The starting design is a 115-residue nanobody that lies against a largely helical face of its target, a GST N-terminal domain-containing protein.

Target: MSDTTSRPIVYFKNNCPFCLKVKLFLLEAGMMDDVEIREFEPGSKQEKEIRAELDTRLEKVSFPSAQLEPGRYIAESDDIIAFLAARSGREPASMPVLNNYVEGALKPMLKLWKENLELKAAAA

Starting nanobody: QVQLQESGGGLVQAGGSLRLSCAVSGITVTDYTMYWYRQAPGKQRELVAIILRGGIEAYADSAKGRFTISRDNTKNTVYLQMDNLKPEDTAVYYCNAKDSNGEYWGQGTQVTVSS

Computed backbone of the complex, before any changes:
């Protein structure tokens, strides 16, 4: 191990819209090789192992999460992106694919999801 | 209304120090990722430092080891302590607040480092 190869680790849950946001940032920034990705299928053995690691480090386990440096963990997709962008000199606001996903898919989906939950609660 | 007002810039000799302040009103600094950017004449605006909502800091390579971002939540103010200043640090420094919905900018404060 070398201290110059201690890459951030990003933990992804498959089929998670916020995890996709971070993946799109990494792809568009050209930073896929600058991080170590640990991704799991919901319900898998890998999920249990990742949650066990994160449960000792985060107040509340959620995805995406990241180990920025040895022993230094954060969650929240926006915080992960902000940190990685700052260290690389990249500007997320100038990334058209990421922004198209956020504005054209993610935000509308969250609005529809919220409405769906409200409708289901009313029907119960 | 949201206002970000920078202060503390000025003329300083190389090797000197300055502390920039960003007084924030209309929003709470702990609800936003707070940024310092700078822009030298004829150059693109570049990131200097961030402080995340949870207090984690990050720095551009040019600032690492010399500059420190901090905030005082009771004064709703963000700071940039700049030590060992160099002529290449000469720029207008901007405070910026970002969340998932948008961003706010200050008007900037001039820092001039003479050799």

Structures and effects on binding are all computed, not measured, and may be mistaken. Residues are numbered sequentially along each chain, without an antibody numbering scheme.

The nanobody's CDR2 supplies most of the initial contacts. Ile50 rests on target Ala82 and Ala86, Leu52 on target Asp79, and Ala58 on target Phe83, while Ile56 meets target Leu68, Arg72 and Phe83. Arg53 forms a salt bridge with target Asp79. Outside this loop, framework Leu47 lies against target Ala86, and target Glu91 takes a hydrogen bond from framework Tyr37 and a salt bridge from Lys98 of CDR3. This design is the first lead.

## Ser100Tyr

Ser100Tyr lowers predicted affinity. The CDR3 serine only grazes target Asp78 and Lys107, and with tyrosine the complex cannot be placed reliably. A large ring ending in a hydroxyl may be hard to accommodate here, but no new contacts are available to test that idea.

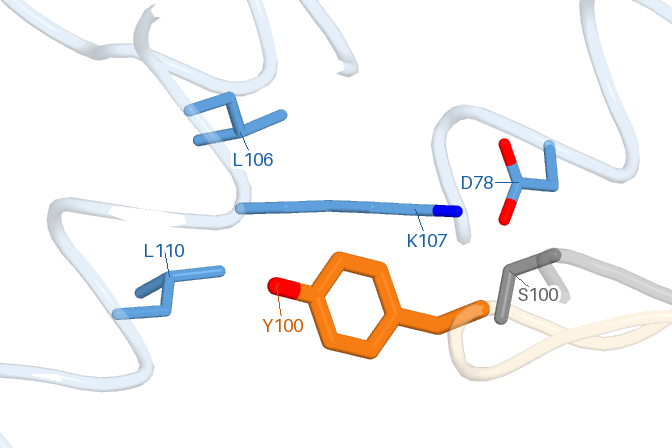
Ser100Tyr near target Asp78, Leu106, Lys107 and Leu110, with the old side chain gray, the new one orange and target residues blue. In every panel, a dashed line is a polar contact in that particular model; the description keeps to bonds found in a majority of the models.

## Ile50Tyr + Arg53Tyr

Ile50Tyr + Arg53Tyr is far inferior by the score and yields no dependable binding mode. One replacement puts a ring where isoleucine meets target Ala82 and Ala86; the other removes the charge that pairs with target Asp79. Crowding or the missing salt bridge could be responsible.

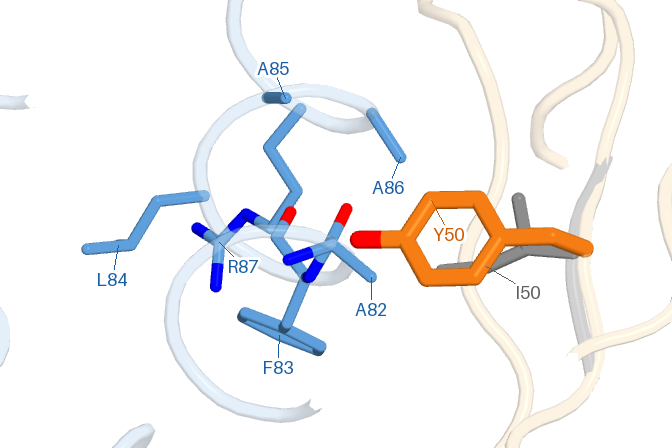
Ile50Tyr, laid onto the earlier design's pose, beside target residues Ala82 through Arg87.

## Ile50Phe

With Ile50Phe alone, predicted affinity falls sharply and the pose is again uncertain. Arg53 is intact, so a ring at position 50 is damaging by itself. Target Ala82 and Ala86 lie one helical turn apart, and their short side chains probably bring the helix too close to leave room for phenylalanine.

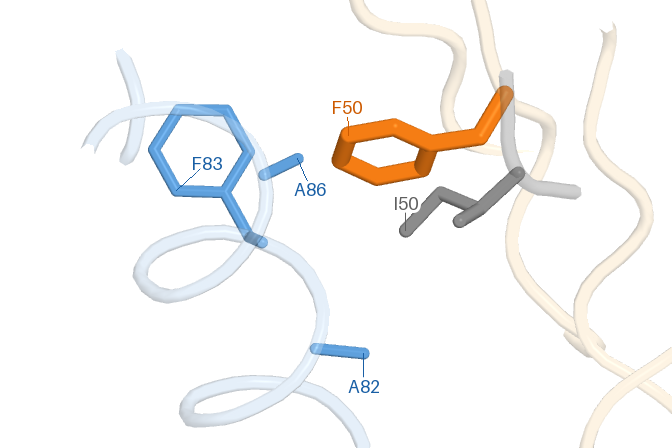
Ile50Phe facing target Ala82, Phe83 and Ala86.

## Leu52Pro

Leu52Pro is expected to reduce affinity greatly. Leucine lies against target Asp79, whereas the proline design finds no settled position. Proline has less reach and restricts the backbone, which may distort CDR2 right beside Arg53.

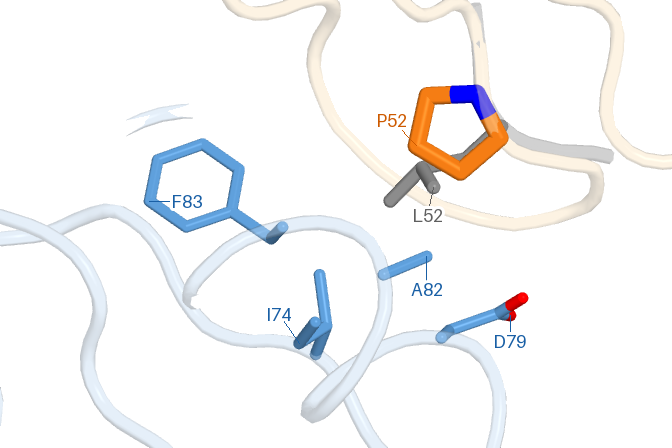
Leu52Pro, laid onto the earlier design's pose, near target Ile74, Asp79, Ala82 and Phe83.

## Leu52Phe + Ser100Gly

Predicted affinity is lower for Leu52Phe + Ser100Gly, whose placement is unreliable. Phenylalanine adds bulk next to target Asp79, and glycine removes the small side chain that skims target Asp78 and Lys107, perhaps loosening CDR3. Their effects cannot be separated.

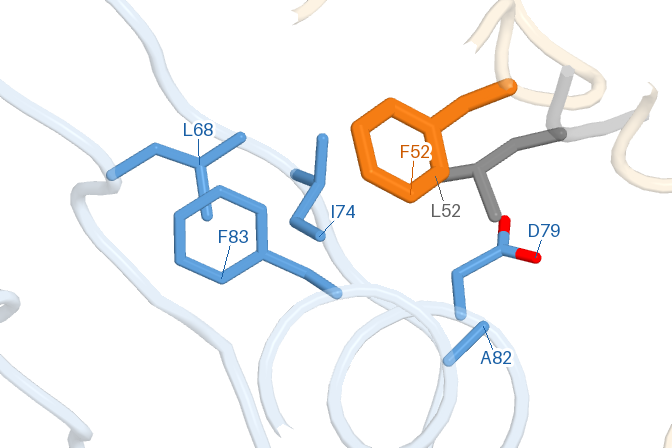
Leu52Phe among target Leu68, Ile74, Asp79, Ala82 and Phe83.

## Tyr35Phe

Tyr35Phe brings a steep fall in predicted affinity and leaves the pose in doubt. This CDR1 tyrosine makes only glancing contact with target Ala82, and the replacement removes just its hydroxyl. A polar tip may be useful here, but the contacts do not explain so large an effect.

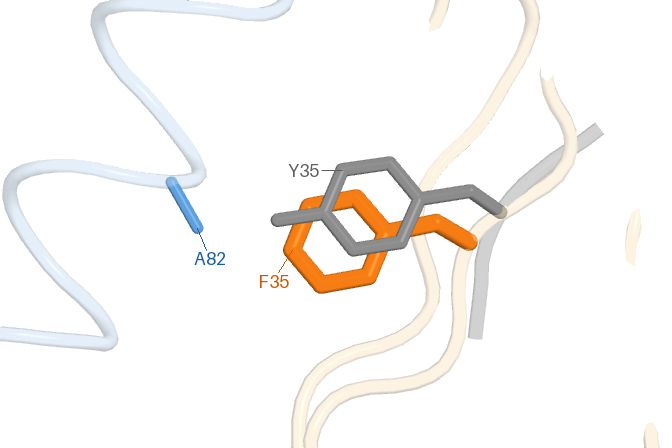
Tyr35Phe next to target Ala82.

## Ile50Val + Glu57Ala

Ile50Val + Glu57Ala is superior by the score and becomes the current lead. Valine touches target Ala82 and Ala86 more lightly than isoleucine does. Glu57 brushes target Arg72 and Phe83, and alanine keeps only the latter contact. Meanwhile, the nanobody's Arg53 gains both packing and a backbone hydrogen bond with target Asp79.

Smaller side chains may let CDR2 settle closer, and losing a negative charge may suit an acidic surface. Neither replacement can be credited alone.

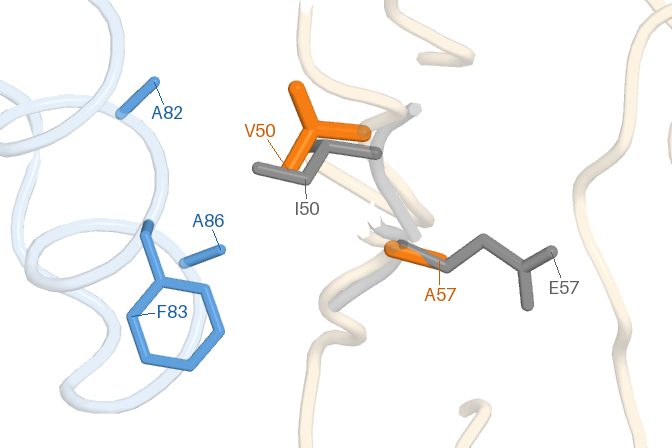
Ile50Val + Glu57Ala, with target Ala82, Phe83 and Ala86.

## Leu52Arg + Asn101Asp

Against the current lead, Leu52Arg + Asn101Asp has much lower predicted affinity and no trustworthy pose. Leu52 now rests on target Phe83 as well as Asp79, and Asn101 just reaches target Lys107. Both new charges look complementary to a neighbor, but burying a charge is costly unless it pairs well, and arginine may be a poor substitute beside the aromatic ring.

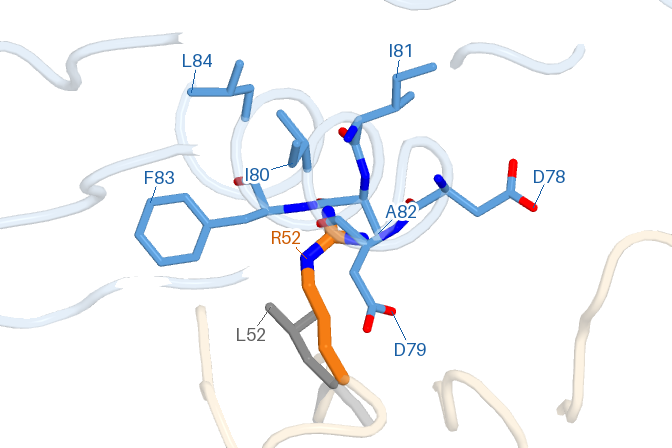
Leu52Arg, laid onto the earlier design's pose, alongside target residues Asp78 through Leu84.

## Ala58Gly + Ser100Thr

Ala58Gly + Ser100Thr is expected to reduce affinity substantially, and its orientation is unresolved. Glycine deletes the methyl group that lies on target Phe83, while threonine adds a branch near target Asp78 and Lys107. Lost packing is a plausible cause, though the threonine may contribute.

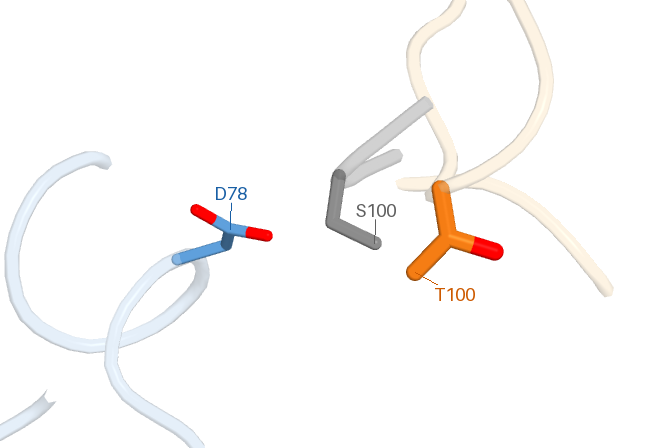
Ser100Thr beside target Asp78.

## Thr33Tyr

Thr33Tyr is inferior by the score. In CDR1, threonine hydrogen-bonds to target Asp79. Tyrosine keeps such a bond, adds others to the backbone of target Asp78 and Asp79, and lies against both residues and Ala82. The nanobody's Leu52 also reaches target Ala82.

However, Arg53 loses its packing and backbone hydrogen bond with target Asp79. The ring seems to make its contacts at a neighbor's expense, so a richer local network need not improve the whole interface.

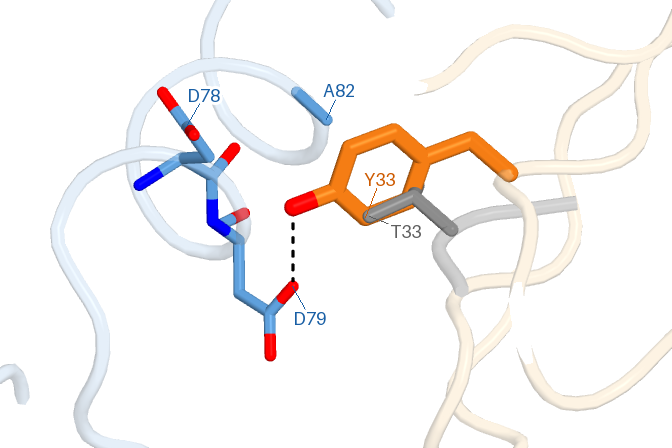
Thr33Tyr against target Asp78, Asp79 and Ala82.

## Val29Ile

Predicted affinity rises with Val29Ile, which is carried forward. Neither side chain makes lasting contact with the target, so the interface offers no direct explanation. The extra carbon might help support the shape of CDR1.

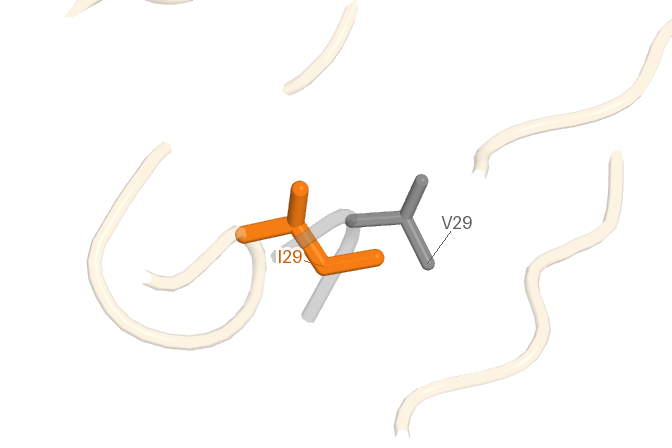
Val29Ile, with no target residue close enough to be drawn.

## Asp99Thr

Asp99Thr has lower predicted affinity than the current lead. Both residues only skim target Asp78, so removing a like charge might seem helpful. Yet the nanobody's Ser100 loses the contact it has by now formed with target Phe18, while Tyr37 picks up packing and a hydrogen bond with target Glu91. The exchange suggests a small shift that leaves this CDR3 less well seated.

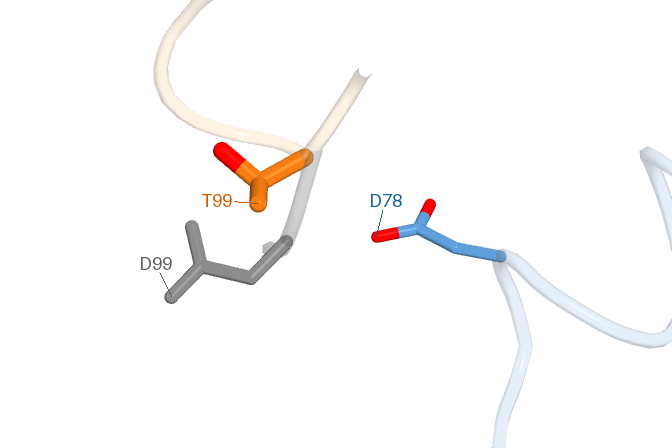
Asp99Thr near target Asp78.

## Tyr35Thr + Leu52Phe

For Tyr35Thr + Leu52Phe, predicted affinity falls a long way, and no clear pose emerges. In the current lead, Tyr35 rests on target Ala82, and Leu52 fits among target Ile74, Asp79 and Phe83. Shortening the first could leave a gap, and enlarging the second could crowd the site. Both designs containing Phe52 fare poorly, but each has a second replacement.

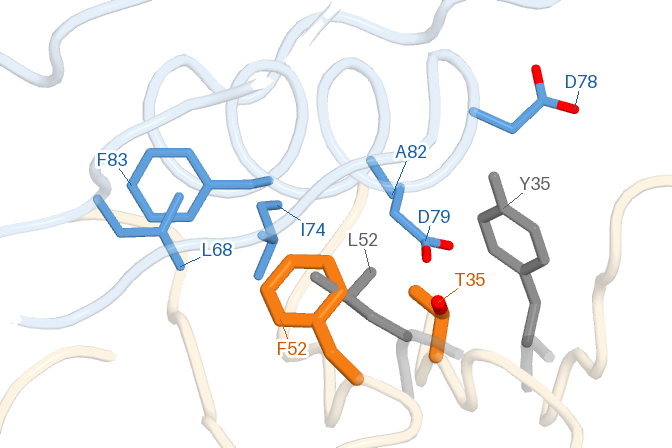
Tyr35Thr + Leu52Phe, with target Leu68, Ile74, Asp78, Asp79, Ala82 and Phe83.

## Asp99Thr + Ser100Phe

Asp99Thr + Ser100Phe is expected to enhance affinity and takes over as the current lead. Thr99 still only grazes target Asp78. Ser100 touches target Phe18 and makes a backbone hydrogen bond to Asp78; phenylalanine instead spreads across target Phe18, Leu106, Lys107 and Leu110, with a backbone hydrogen bond to Lys107. The gain comes even though Tyr35 loosens from target Ala82 and Arg53 loses its backbone bond to target Asp79.

Because Asp99Thr alone is unfavorable, phenylalanine probably drives the improvement by covering this hydrophobic patch. The earlier tyrosine may have suffered from its hydroxyl, although that design also differs at other positions, including 99.

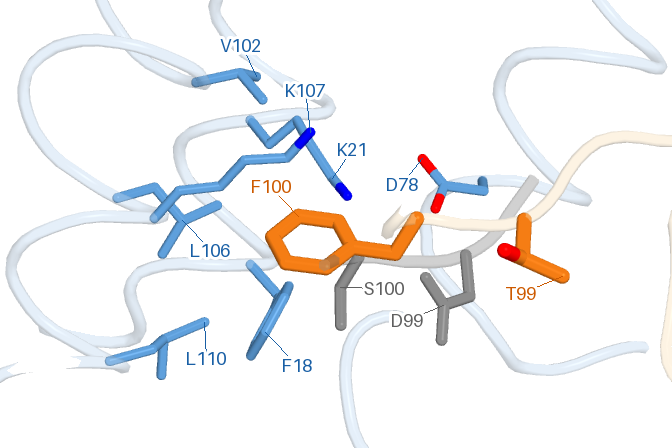
Asp99Thr + Ser100Phe, with target Phe18, Lys21, Asp78, Val102, Leu106, Lys107 and Leu110.

## Leu52Pro + Thr99Arg

Leu52Pro + Thr99Arg is markedly inferior by the score, with no credible placement. Proline removes the leucine that covers target Asp79 and Phe83, and it is already known to be unfavorable alone. Arginine might pair with target Asp78, which threonine scarcely reaches, but any such benefit is hidden.

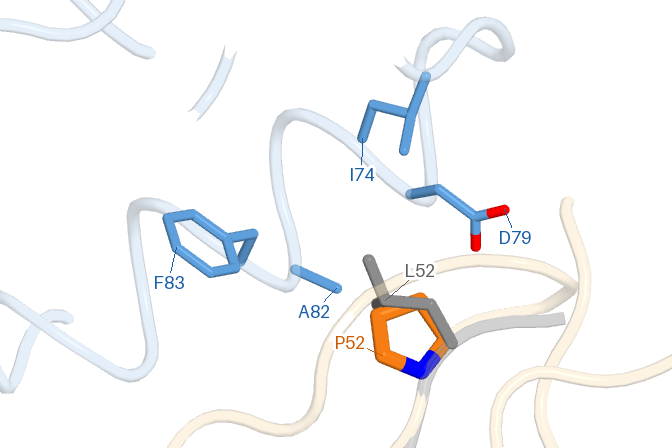
Leu52Pro, laid onto the earlier design's pose, by target Ile74, Asp79, Ala82 and Phe83.

## Thr33Ile

Predicted affinity is much higher with Thr33Ile, and this design becomes the current lead. Isoleucine gives up threonine's hydrogen bond to target Asp79 and nestles against target Asp78, Asp79 and Ala82. Arg53 regains its backbone hydrogen bond to target Asp79.

Tyrosine covers the same target residues but disrupts that bond. The comparison suggests that a compact, branched side chain fills the space without displacing CDR2. Even acidic residues offer carbon atoms for nonpolar packing.

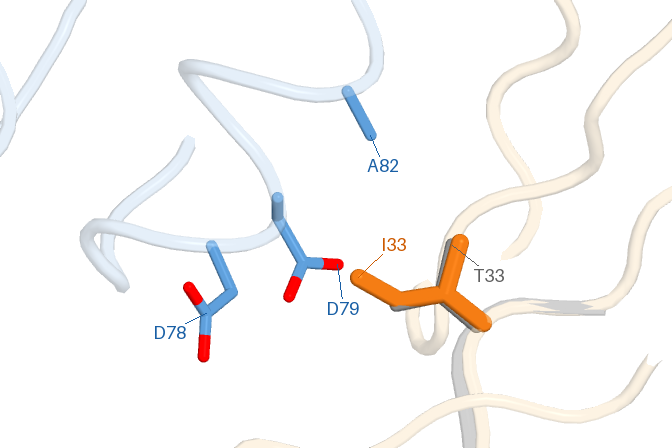
Thr33Ile against target Asp78, Asp79 and Ala82.

## Lys98Arg

Lys98Arg leaves predicted affinity about the same and is not adopted. In the current lead, lysine makes only marginal contact with target Glu91, whereas arginine forms a salt bridge. Pairing with this loop residue may do little more than repay the loss of water around the two charges.

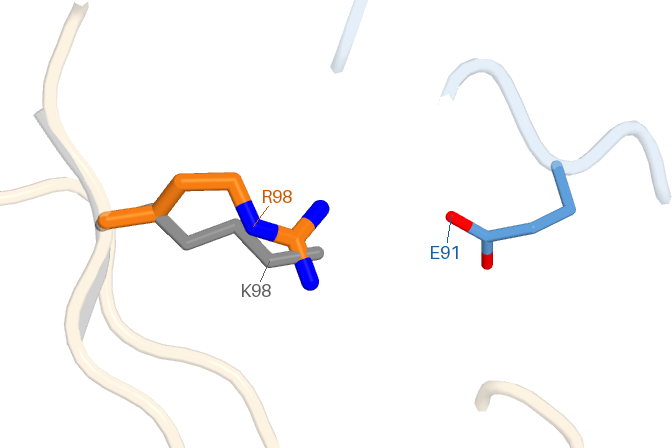
Lys98Arg and target Glu91.

## Tyr35Arg

Tyr35Arg is roughly equal to the current lead by the score, so tyrosine stays. Both side chains merely brush target Ala82. Each is long and polar at the tip, unlike phenylalanine or the short threonine, which may explain the tolerance, although those replacements belong to earlier designs.

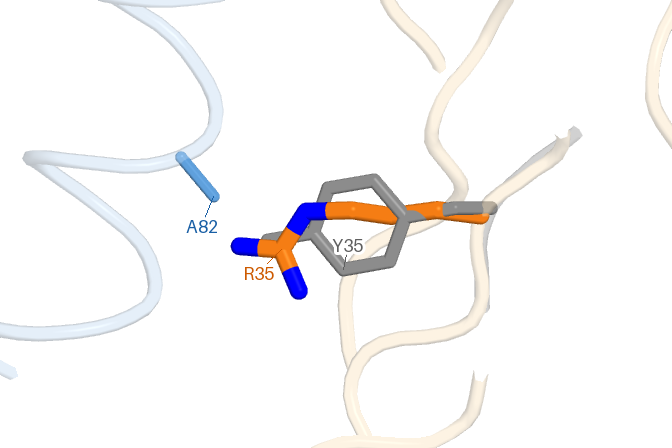
Tyr35Arg next to target Ala82.

## The resulting design

The best design overall carries Val29Ile + Thr33Ile + Ile50Val + Glu57Ala + Asp99Thr + Ser100Phe. Its predicted affinity is far higher than that of the start, and its interface is modelled with confidence.

Final nanobody: QVQLQESGGGLVQAGGSLRLSCAVSGITITDYIMYWYRQAPGKQRELVAVILRGGIAAYADSAKGRFTISRDNTKNTVYLQMDNLKPEDTAVYYCNAKTFNGEYWGQGTQVTVSS

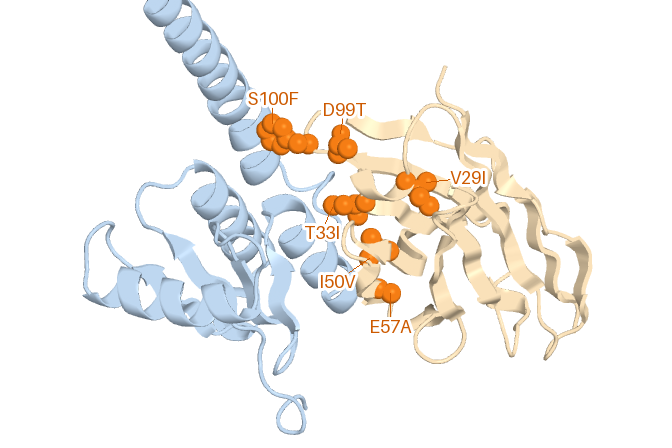
The whole final complex, with the target pale blue, the nanobody pale orange and side chains that differ from the start as orange spheres.

The predictions favor a close, mostly nonpolar fit along the target helix from Asp78 to Ala86. On the nanobody, this means compact, branched Ile33 over target Asp78, Asp79 and Ala82, with Leu52, Ile56 and Ala58 around target Phe83 and Leu47 on target Ala86. Position 50 appears to suit a modest aliphatic side chain. Arg53 supplies a positive charge and a backbone hydrogen bond for target Asp79, and that bond is present after both the CDR2 trimming and the isoleucine replacement at 33.

A second patch, target Phe18, Leu106, Lys107 and Leu110, favors phenylalanine at nanobody position 100, here alongside Thr99. Tyr37 hydrogen-bonds to target Glu91, but an added salt bridge there brings no predicted gain. Ile29 helps without touching the target.

The predictions argue against aromatic rings at nanobody positions 33 and 50, proline at 52 and phenylalanine at 35. Less firmly, since the evidence comes from paired replacements, they discourage larger residues at 52 and glycine at 58. A new contact seems most useful when it fits the available space and leaves neighboring interactions in place.